# Fitting a minibinder to an anti-sigma factor antagonist

The binder covers a mostly helical surface of an anti-sigma factor antagonist from Catenulispora, where exposed hydrophobic side chains lie among polar and charged ones.

Target sequence: MEFTCTARQAEQQIVVTVTGEIDLAVYPRLRAEAEIWAGKDADVILDCRQVTFMDSMGVRFLVQVRQMLNDTGHTISLANPSKPVMRVLELAGLRDLFAYTHDEREPATDGAAS

Starting binder, 78 residues: MRRKRRKEIFEELKIDGGEFFENLLKLLKELVKRVKSKKQRKELAEYHLEFAKQFKPYDPKSPAYKAFVDFLKELRKQ

In silico complex, binder last:
């Protein structure tokens, strides 16, 4: 999957969607994007549902972004983190350091007439 | 008011700085297995050294921090 990073701001929040692999090749771009987000005086929701790979480069990035936002009184949360993201955070012992959100998509769980 | 703000990431994250670098080294070693190019390994080392300088643990004699830095210096030399 090709790497993409897109940001959408809504009031006091920036929703950032990252897809693909977080590795050495994309890190300079990710850092530059994070500095833009930190300058927006807003909380960041990082949607990493479609992150297919992350390693120590990604751990460094998440820690750096968290610190940058905390320095301005804001937070980062990880929305719908993919299995690769969660695996790396668990291996790094950092699972409990981040806040998580999950889309409460209405599941196609029943055929009830509504 | 402007304050000189040392980035005290481990205090804000409420984690042991030594433990963090111990875990990060494990992840770095896995990444290095996938990166075959000497040039890319050197770039990895330089980025992680930059990170280590930016986010030093409170105890500069931390064995885990030293191990992390030493591994990167060796990786950079290859």
């Amino acid at each position: 999957m090709e790497f993409t990073c897109t940001a959408r701001q809504a009031e006091q929040q920036i929703v950032v969607t990252v897809t693909g692999e977080i590795d050495l090749a994309v890190y300079p771009r990710l850092r530059a994007e994070a500095e833009i987000w930190a300058g927006k005086d807003a909380d960041v929701i990082l949607d990493c549902r479609q992150v297919t790979f992350m390693d120590s480069m990604g751990v460094r990035f998440l820690v750096q972004v968290r610190q940058m936002l905390n320095d301005t009184g804001h937070t980062i949360s990880l929305a719908n983190p993919s299995k690769p993201v969660m695996r790396v955070l668990e291996l790094a012992g950092l699972r409990d350091l981040f806040a998580y959100t999950h889309d409460e998509r209405e599941p196609a769980t029943d055929g009830a007439a509504s | 008011m402007r304050r000189k703000r040392r980035k005290e990431i481990f205090e804000e994250l409420k984690i042991d700085g030594g433990e963090f670098f111990e875990n990060l080294l494990k992840l770095l070693k896995e990444l290095v297995k996938r990166v075959k190019s000497k040039k890319q390994r050197k770039e990895l080392a330089e980025y992680h050294l930059e990170f280590a300088k930016q986010f030093k643990p409170y105890d500069p004699k931390s064995p885990a921090y030293k191990a992390f830095v030493d591994f990167l210096k060796e990786l950079r030399k290859q």

All structures and outcomes here are computed, with no measured affinities behind them. Each variant is compared with the reference, the best design so far.

## L28N

Problem: Would L28N hurt the binder's grip on the target?

Solution: Yes, it is predicted to weaken binding. Leu28, in binder helix 2, only grazes target Ser56, yet the asparagine variant has no reliable pose. Leucine may mainly support the binder's own fold.

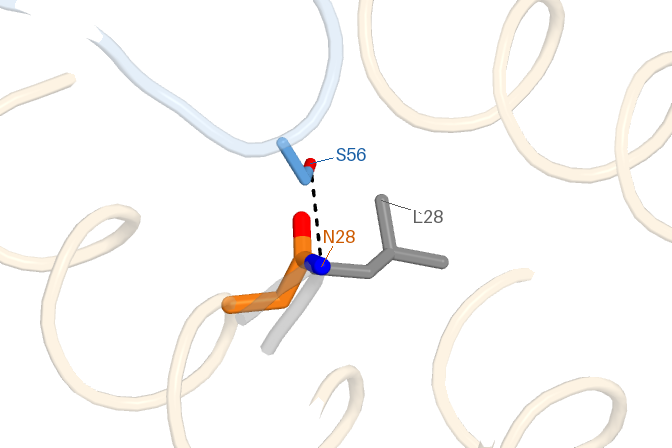
L28N near target Ser56, with the old side chain gray, the new one orange and the target blue. The close-ups each come from a single predicted structure, whose polar contacts are dashed; only those that persist from model to model count as bonds in the text.

## L31D

Problem: Weaker or stronger: the binder with L31D?

Solution: Stronger, by prediction. Leu31 in helix 2 rests against target Asp55. Aspartate keeps that contact and hydrogen-bonds to the side chain and backbone of target Ser56, which apparently outweighs having two negative charges close together. L31D joins the reference.

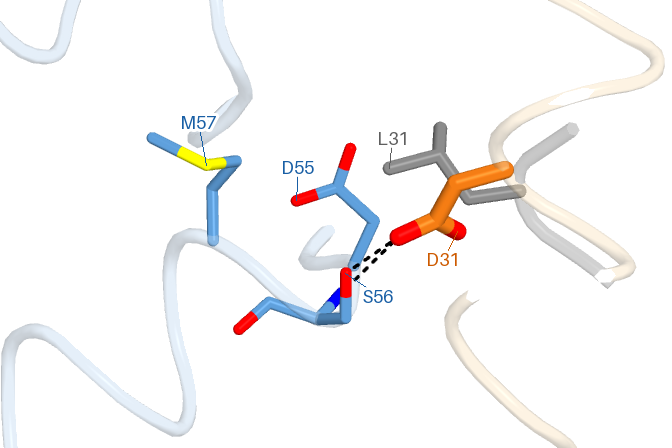
L31D with target Asp55, Ser56 and Met57.

## I9T and H48M

Problem: Do I9T and H48M together favour or disfavour binding?

Solution: They favour predicted binding. In helix 1, threonine gives up Ile9's packing on target Val63 and Leu97. In helix 3, methionine loses His48's hydrogen bond to target Ser56 but still lies against Ser56, Met57 and Arg60. Binder Glu8 also replaces Glu12 as the salt-bridge partner of target Arg66. Neither substitution can be credited alone, and both carry forward.

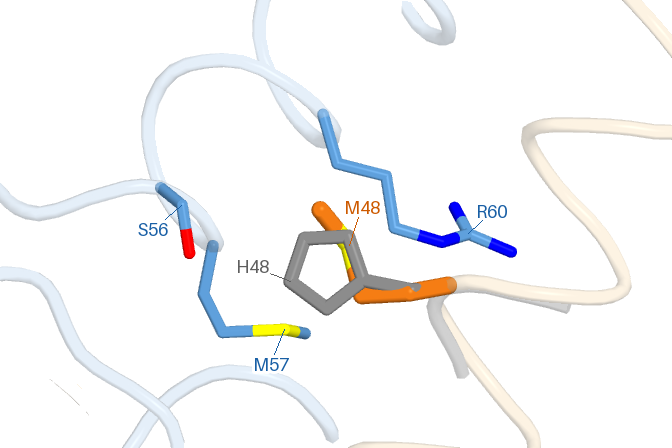
H48M with target Ser56, Met57 and Arg60.

## F51Q

Problem: How does F51Q affect recognition of the target?

Solution: Predicted recognition suffers badly. Phe51 in helix 3 packs against target Arg60 and Val63, while the glutamine variant cannot be placed with confidence. A polar amide probably cannot replace the ring's broad nonpolar face.

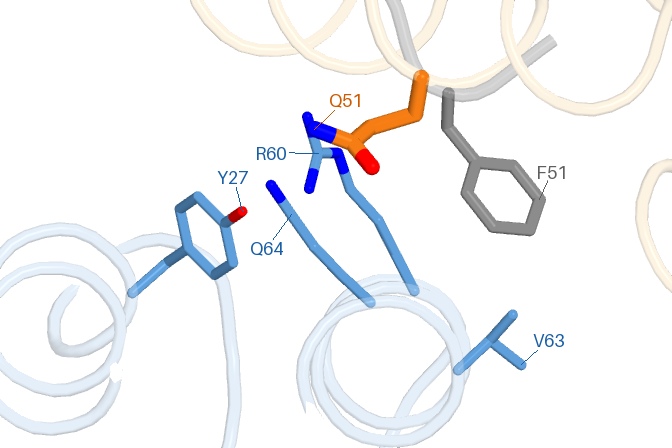
F51Q laid onto the reference pose, with target Tyr27, Arg60, Val63 and Gln64.

## E8R and L27P

Problem: Could E8R with L27P weaken the interaction?

Solution: Yes, it likely weakens it. In the loop before helix 1, arginine loses Glu8's salt bridge to target Arg66 and just brushes Gln67. Proline loses Leu27's contact with target Leu91 and may distort helix 2. Either substitution could contribute.

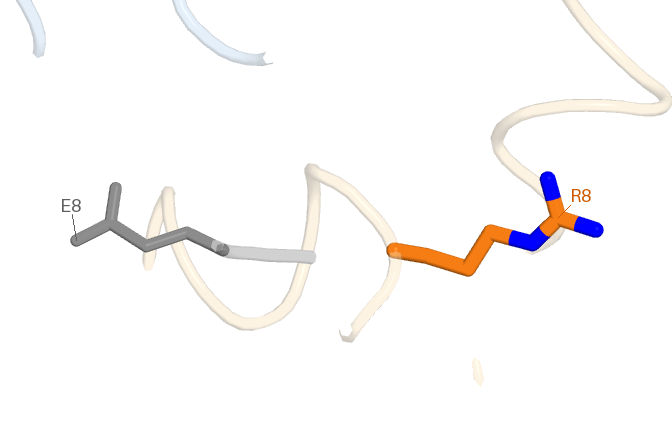
E8R, with the old binder laid onto the new pose and no target residue close enough to draw.

## E8A

Problem: Would E8A loosen the binder's grip?

Solution: No, predicted binding holds steady. Alanine makes no lasting target contact, so Glu8's salt bridge to target Arg66 seems dispensable. The reference keeps glutamate.

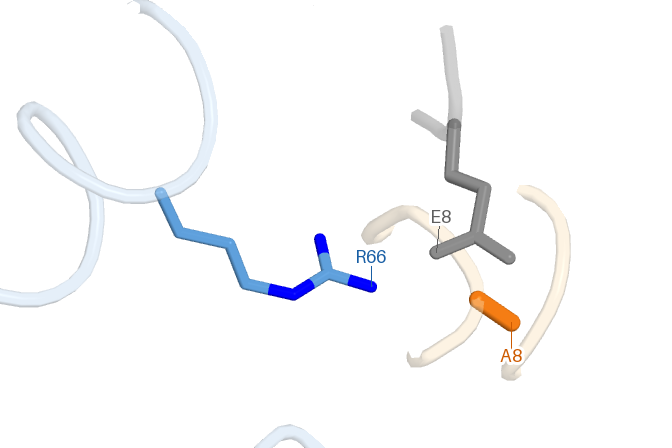
E8A near target Arg66, with the old binder laid onto the new pose.

## L13V and M48Q

Problem: Weaker or stronger: the binder with L13V and M48Q?

Solution: Weaker, in the model. Valine in helix 1 retains Leu13's contact with target Leu97. Glutamine at 48 hydrogen-bonds to target Ser56 and still touches Met57, but loses methionine's packing on Arg60. New hydrogen bonds do not guarantee a gain, though the shorter valine may share the blame.

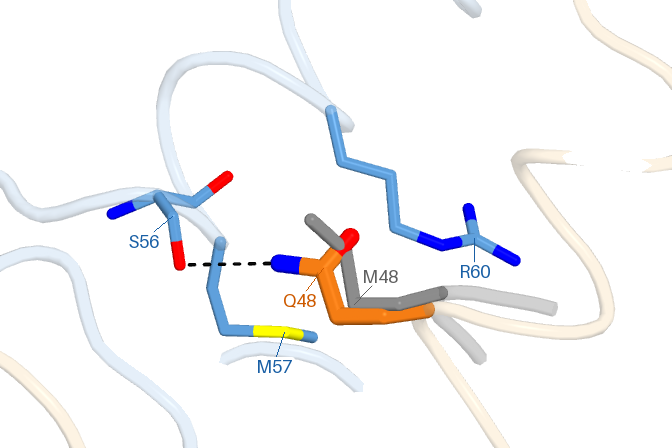
M48Q with target Ser56, Met57 and Arg60.

## E8K and F51V

Problem: Do E8K and F51V together favour or disfavour binding?

Solution: They strongly disfavour predicted binding. Lysine trades Glu8's salt bridge for a backbone hydrogen bond with target Arg66 and contact with Asp96. Valine keeps Phe51's contact with target Arg60 but misses Val63. Given the earlier results at both positions, losing the ring is the likelier cause.

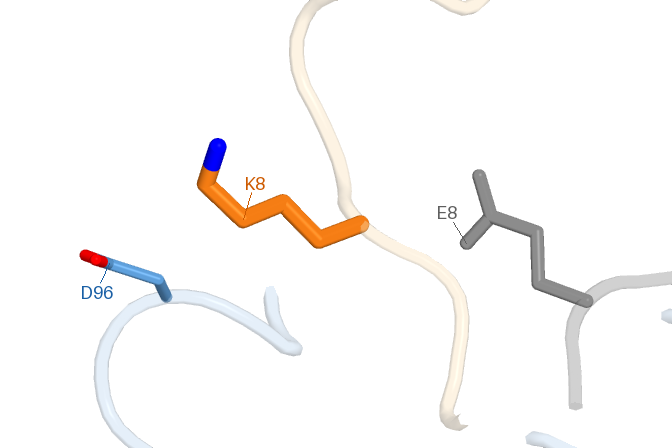
E8K near target Asp96, with the old binder laid onto the new pose.

## L27H and M48L

Problem: What do L27H and M48L do to recognition?

Solution: Modelled recognition falls sharply. Leu27 normally meets target Leu91, and Met48 meets Ser56, Met57 and Arg60, but this variant has no trustworthy pose. Histidine may be too polar for its site, or branched leucine may fit less well than flexible methionine.

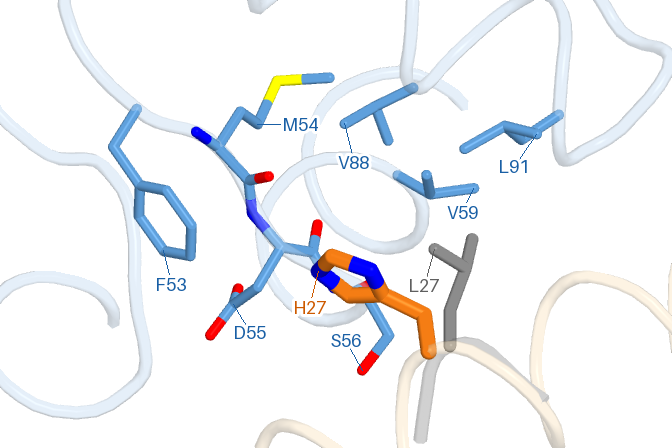
L27H laid onto the reference pose, with target residues including Val59, Val88 and Leu91.

## E50Y

Problem: Could E50Y weaken the interaction?

Solution: Yes, weaker binding is expected. Glu50 in helix 3 forms salt bridges with target Arg31 and Arg60, whereas tyrosine only skims Arg60. This positive patch seems to prefer a negative partner.

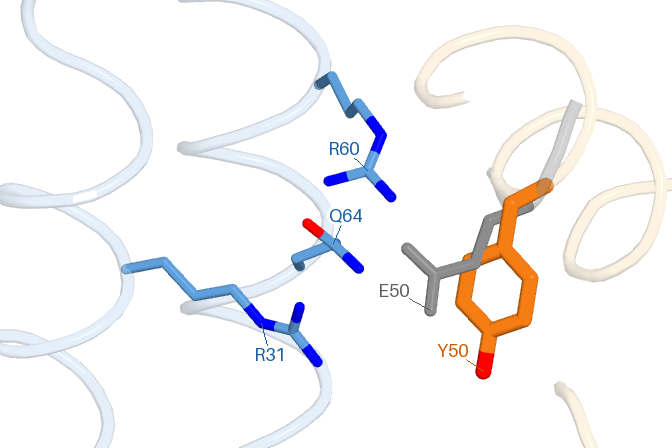
E50Y with target Arg31, Arg60 and Gln64.

## R6K and E50D

Problem: Would R6K with E50D hurt the binder's grip?

Solution: No, it should stay about the same. Lysine loses loop residue Arg6's faint contacts with target Gln67 and Asp71. The shorter aspartate at 50 drops the bridge to target Arg31 but keeps Arg60, suggesting that one bridge can suffice. Neither substitution is kept.

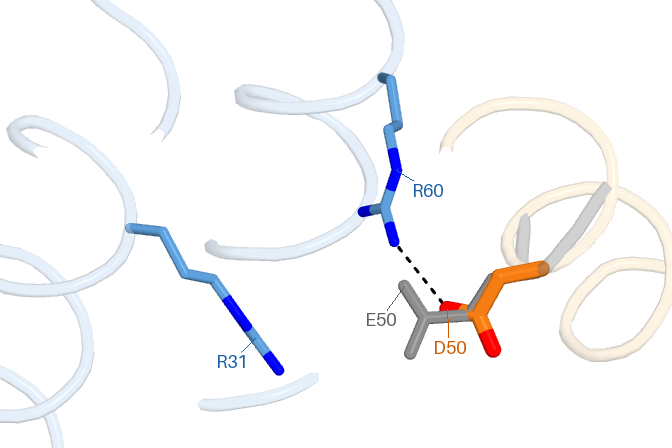
E50D with target Arg31 and Arg60.

## E8S

Problem: Weaker or stronger: the binder with E8S?

Solution: Stronger, as computed. Serine gives up the salt bridge to target Arg66 and only grazes Gln67, but neighbouring binder Thr9 gains hydrogen bonds to both, while binder Phe55 leaves target Val63 and Gln67. Since alanine brings no gain, serine may specifically help position the start of helix 1. E8S joins the reference.

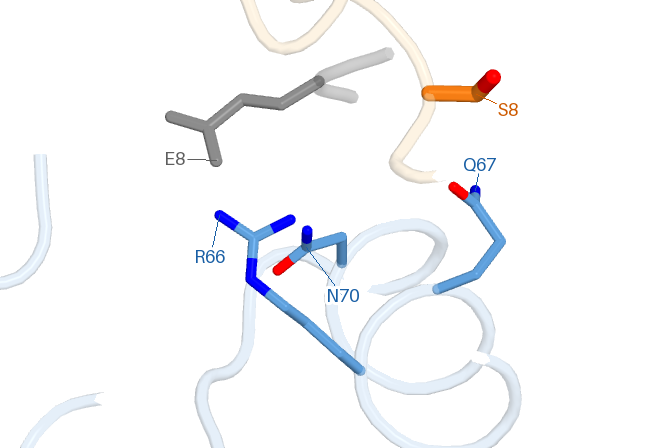
E8S with target Arg66, Gln67 and Asn70.

## R6K and K42R

Problem: Do R6K and K42R together favour or disfavour binding?

Solution: They disfavour predicted binding. Both preserve charge, and neither position 6 in the loop nor 42 in helix 3 touches the target steadily, before or after. Binder Thr9 even gains packing on target Arg66, so the contacts leave this result unexplained.

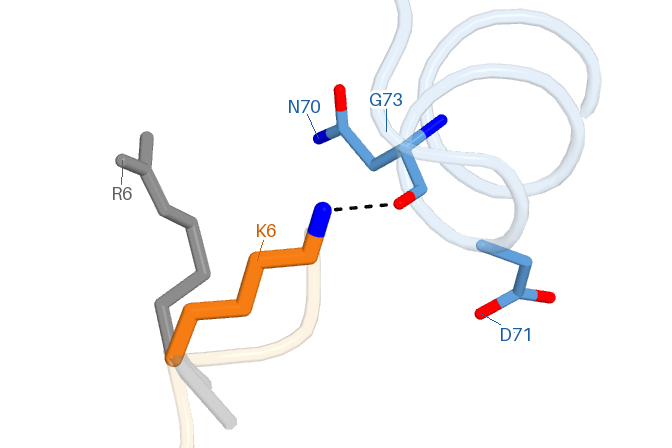
R6K with target Asn70, Asp71 and Gly73.

## L13M

Problem: How does L13M affect recognition?

Solution: Predicted recognition suffers. In the current reference Leu13 sits on target Val63, while methionine reaches Leu97 instead. Binder Thr9 loses its hydrogen bond to target Arg66, and binder Phe10 leaves Val63 and Gln67, suggesting that helix 1 shifts.

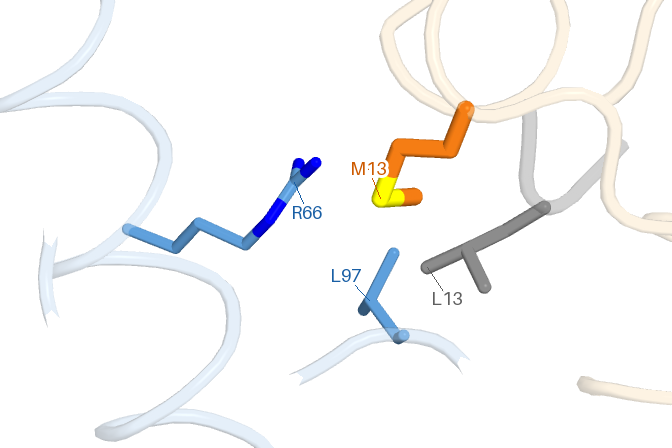
L13M with target Arg66 and Leu97, the old binder laid onto the new pose.

## L27P

Problem: Could L27P alone weaken the interaction?

Solution: Yes, the predicted loss is large. Leu27 packs on target Leu91 and Ala92, whereas proline merely skims Ser56. Binder Phe20 also loses target Val59. Proline cannot donate a backbone hydrogen bond, so it probably disturbs helix 2 as well as removing hydrophobic contact.

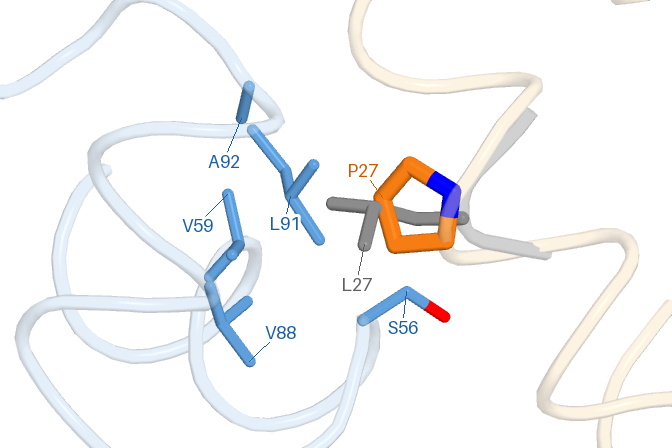
L27P with target Ser56, Val59, Val88, Leu91 and Ala92.

## Y47W

Problem: Would Y47W hurt the binder's grip?

Solution: Yes, it is expected to weaken binding. Tyr47 in helix 3 nestles against target Leu24, Tyr27 and Met57. Tryptophan trades Leu24 for Arg31 and adds a backbone hydrogen bond with Arg60. Binder Phe55 gains contacts, but Thr9 and Phe10 lose some, so the larger ring may tilt the binder.

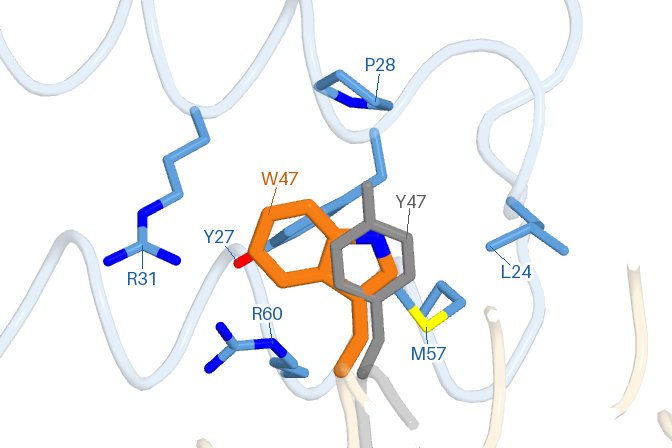
Y47W with target residues including Leu24, Tyr27, Arg31, Met57 and Arg60.

## F51V

Problem: Weaker or stronger: the binder with F51V alone?

Solution: Much weaker, by prediction. Valine again keeps target Arg60 but loses Val63, and binder Thr9's hydrogen bonds to target Arg66 and Gln67 disappear. Together with F51Q, this suggests that the site needs both size and nonpolar character.

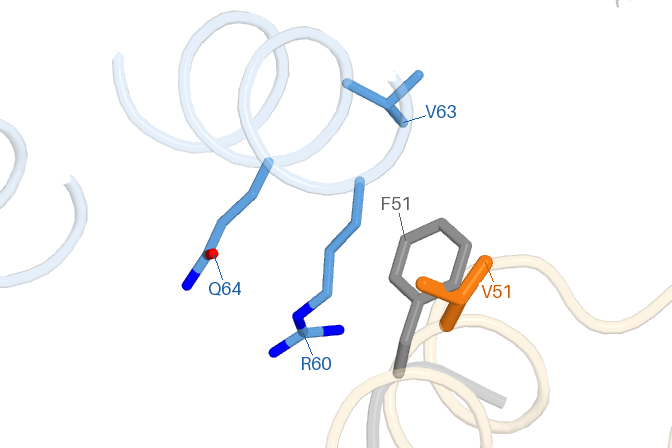
F51V with target Arg60, Val63 and Gln64.

## The resulting design

The best design carries E8S, I9T, L31D and H48M. Its interface is confidently modelled, and its predicted binding is far better than the starting binder's.

Final sequence: MRRKRRKSTFEELKIDGGEFFENLLKLLKEDVKRVKSKKQRKELAEYMLEFAKQFKPYDPKSPAYKAFVDFLKELRKQ

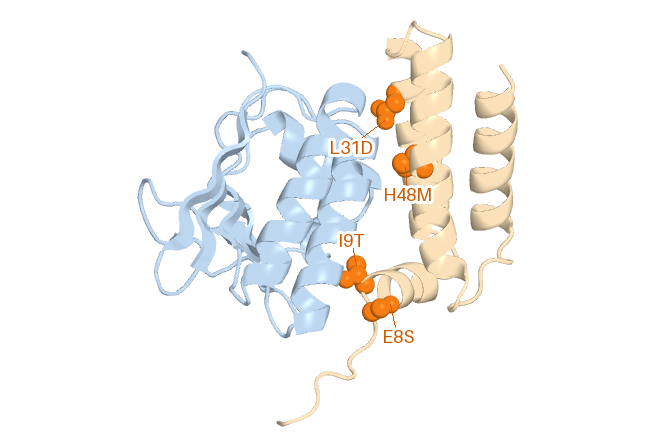
The final complex, with the target pale blue, the binder pale orange and the substituted side chains as orange spheres.

## What this target wants

The predictions favour a hydrophobic centre: binder Phe51 against target Arg60 and Val63, Leu27 against Leu91 and Ala92, Tyr47 against Leu24, Tyr27 and Met57, and Leu13 against Val63. Met48 covers target Met57 and Arg60, though it is only tested alongside other substitutions.

Around that centre, they favour well-placed polar groups: binder Asp31 bonding to target Ser56, an acid at 50 facing Arg60, and Ser8 beside a Thr9 that bonds to Arg66 and Gln67. Position 8 needs no salt bridge.

They disfavour a small or polar replacement for Phe51, proline at 27, tryptophan at 47, tyrosine at 50, methionine at 13, and asparagine in place of Leu28, even though that leucine hardly meets the target.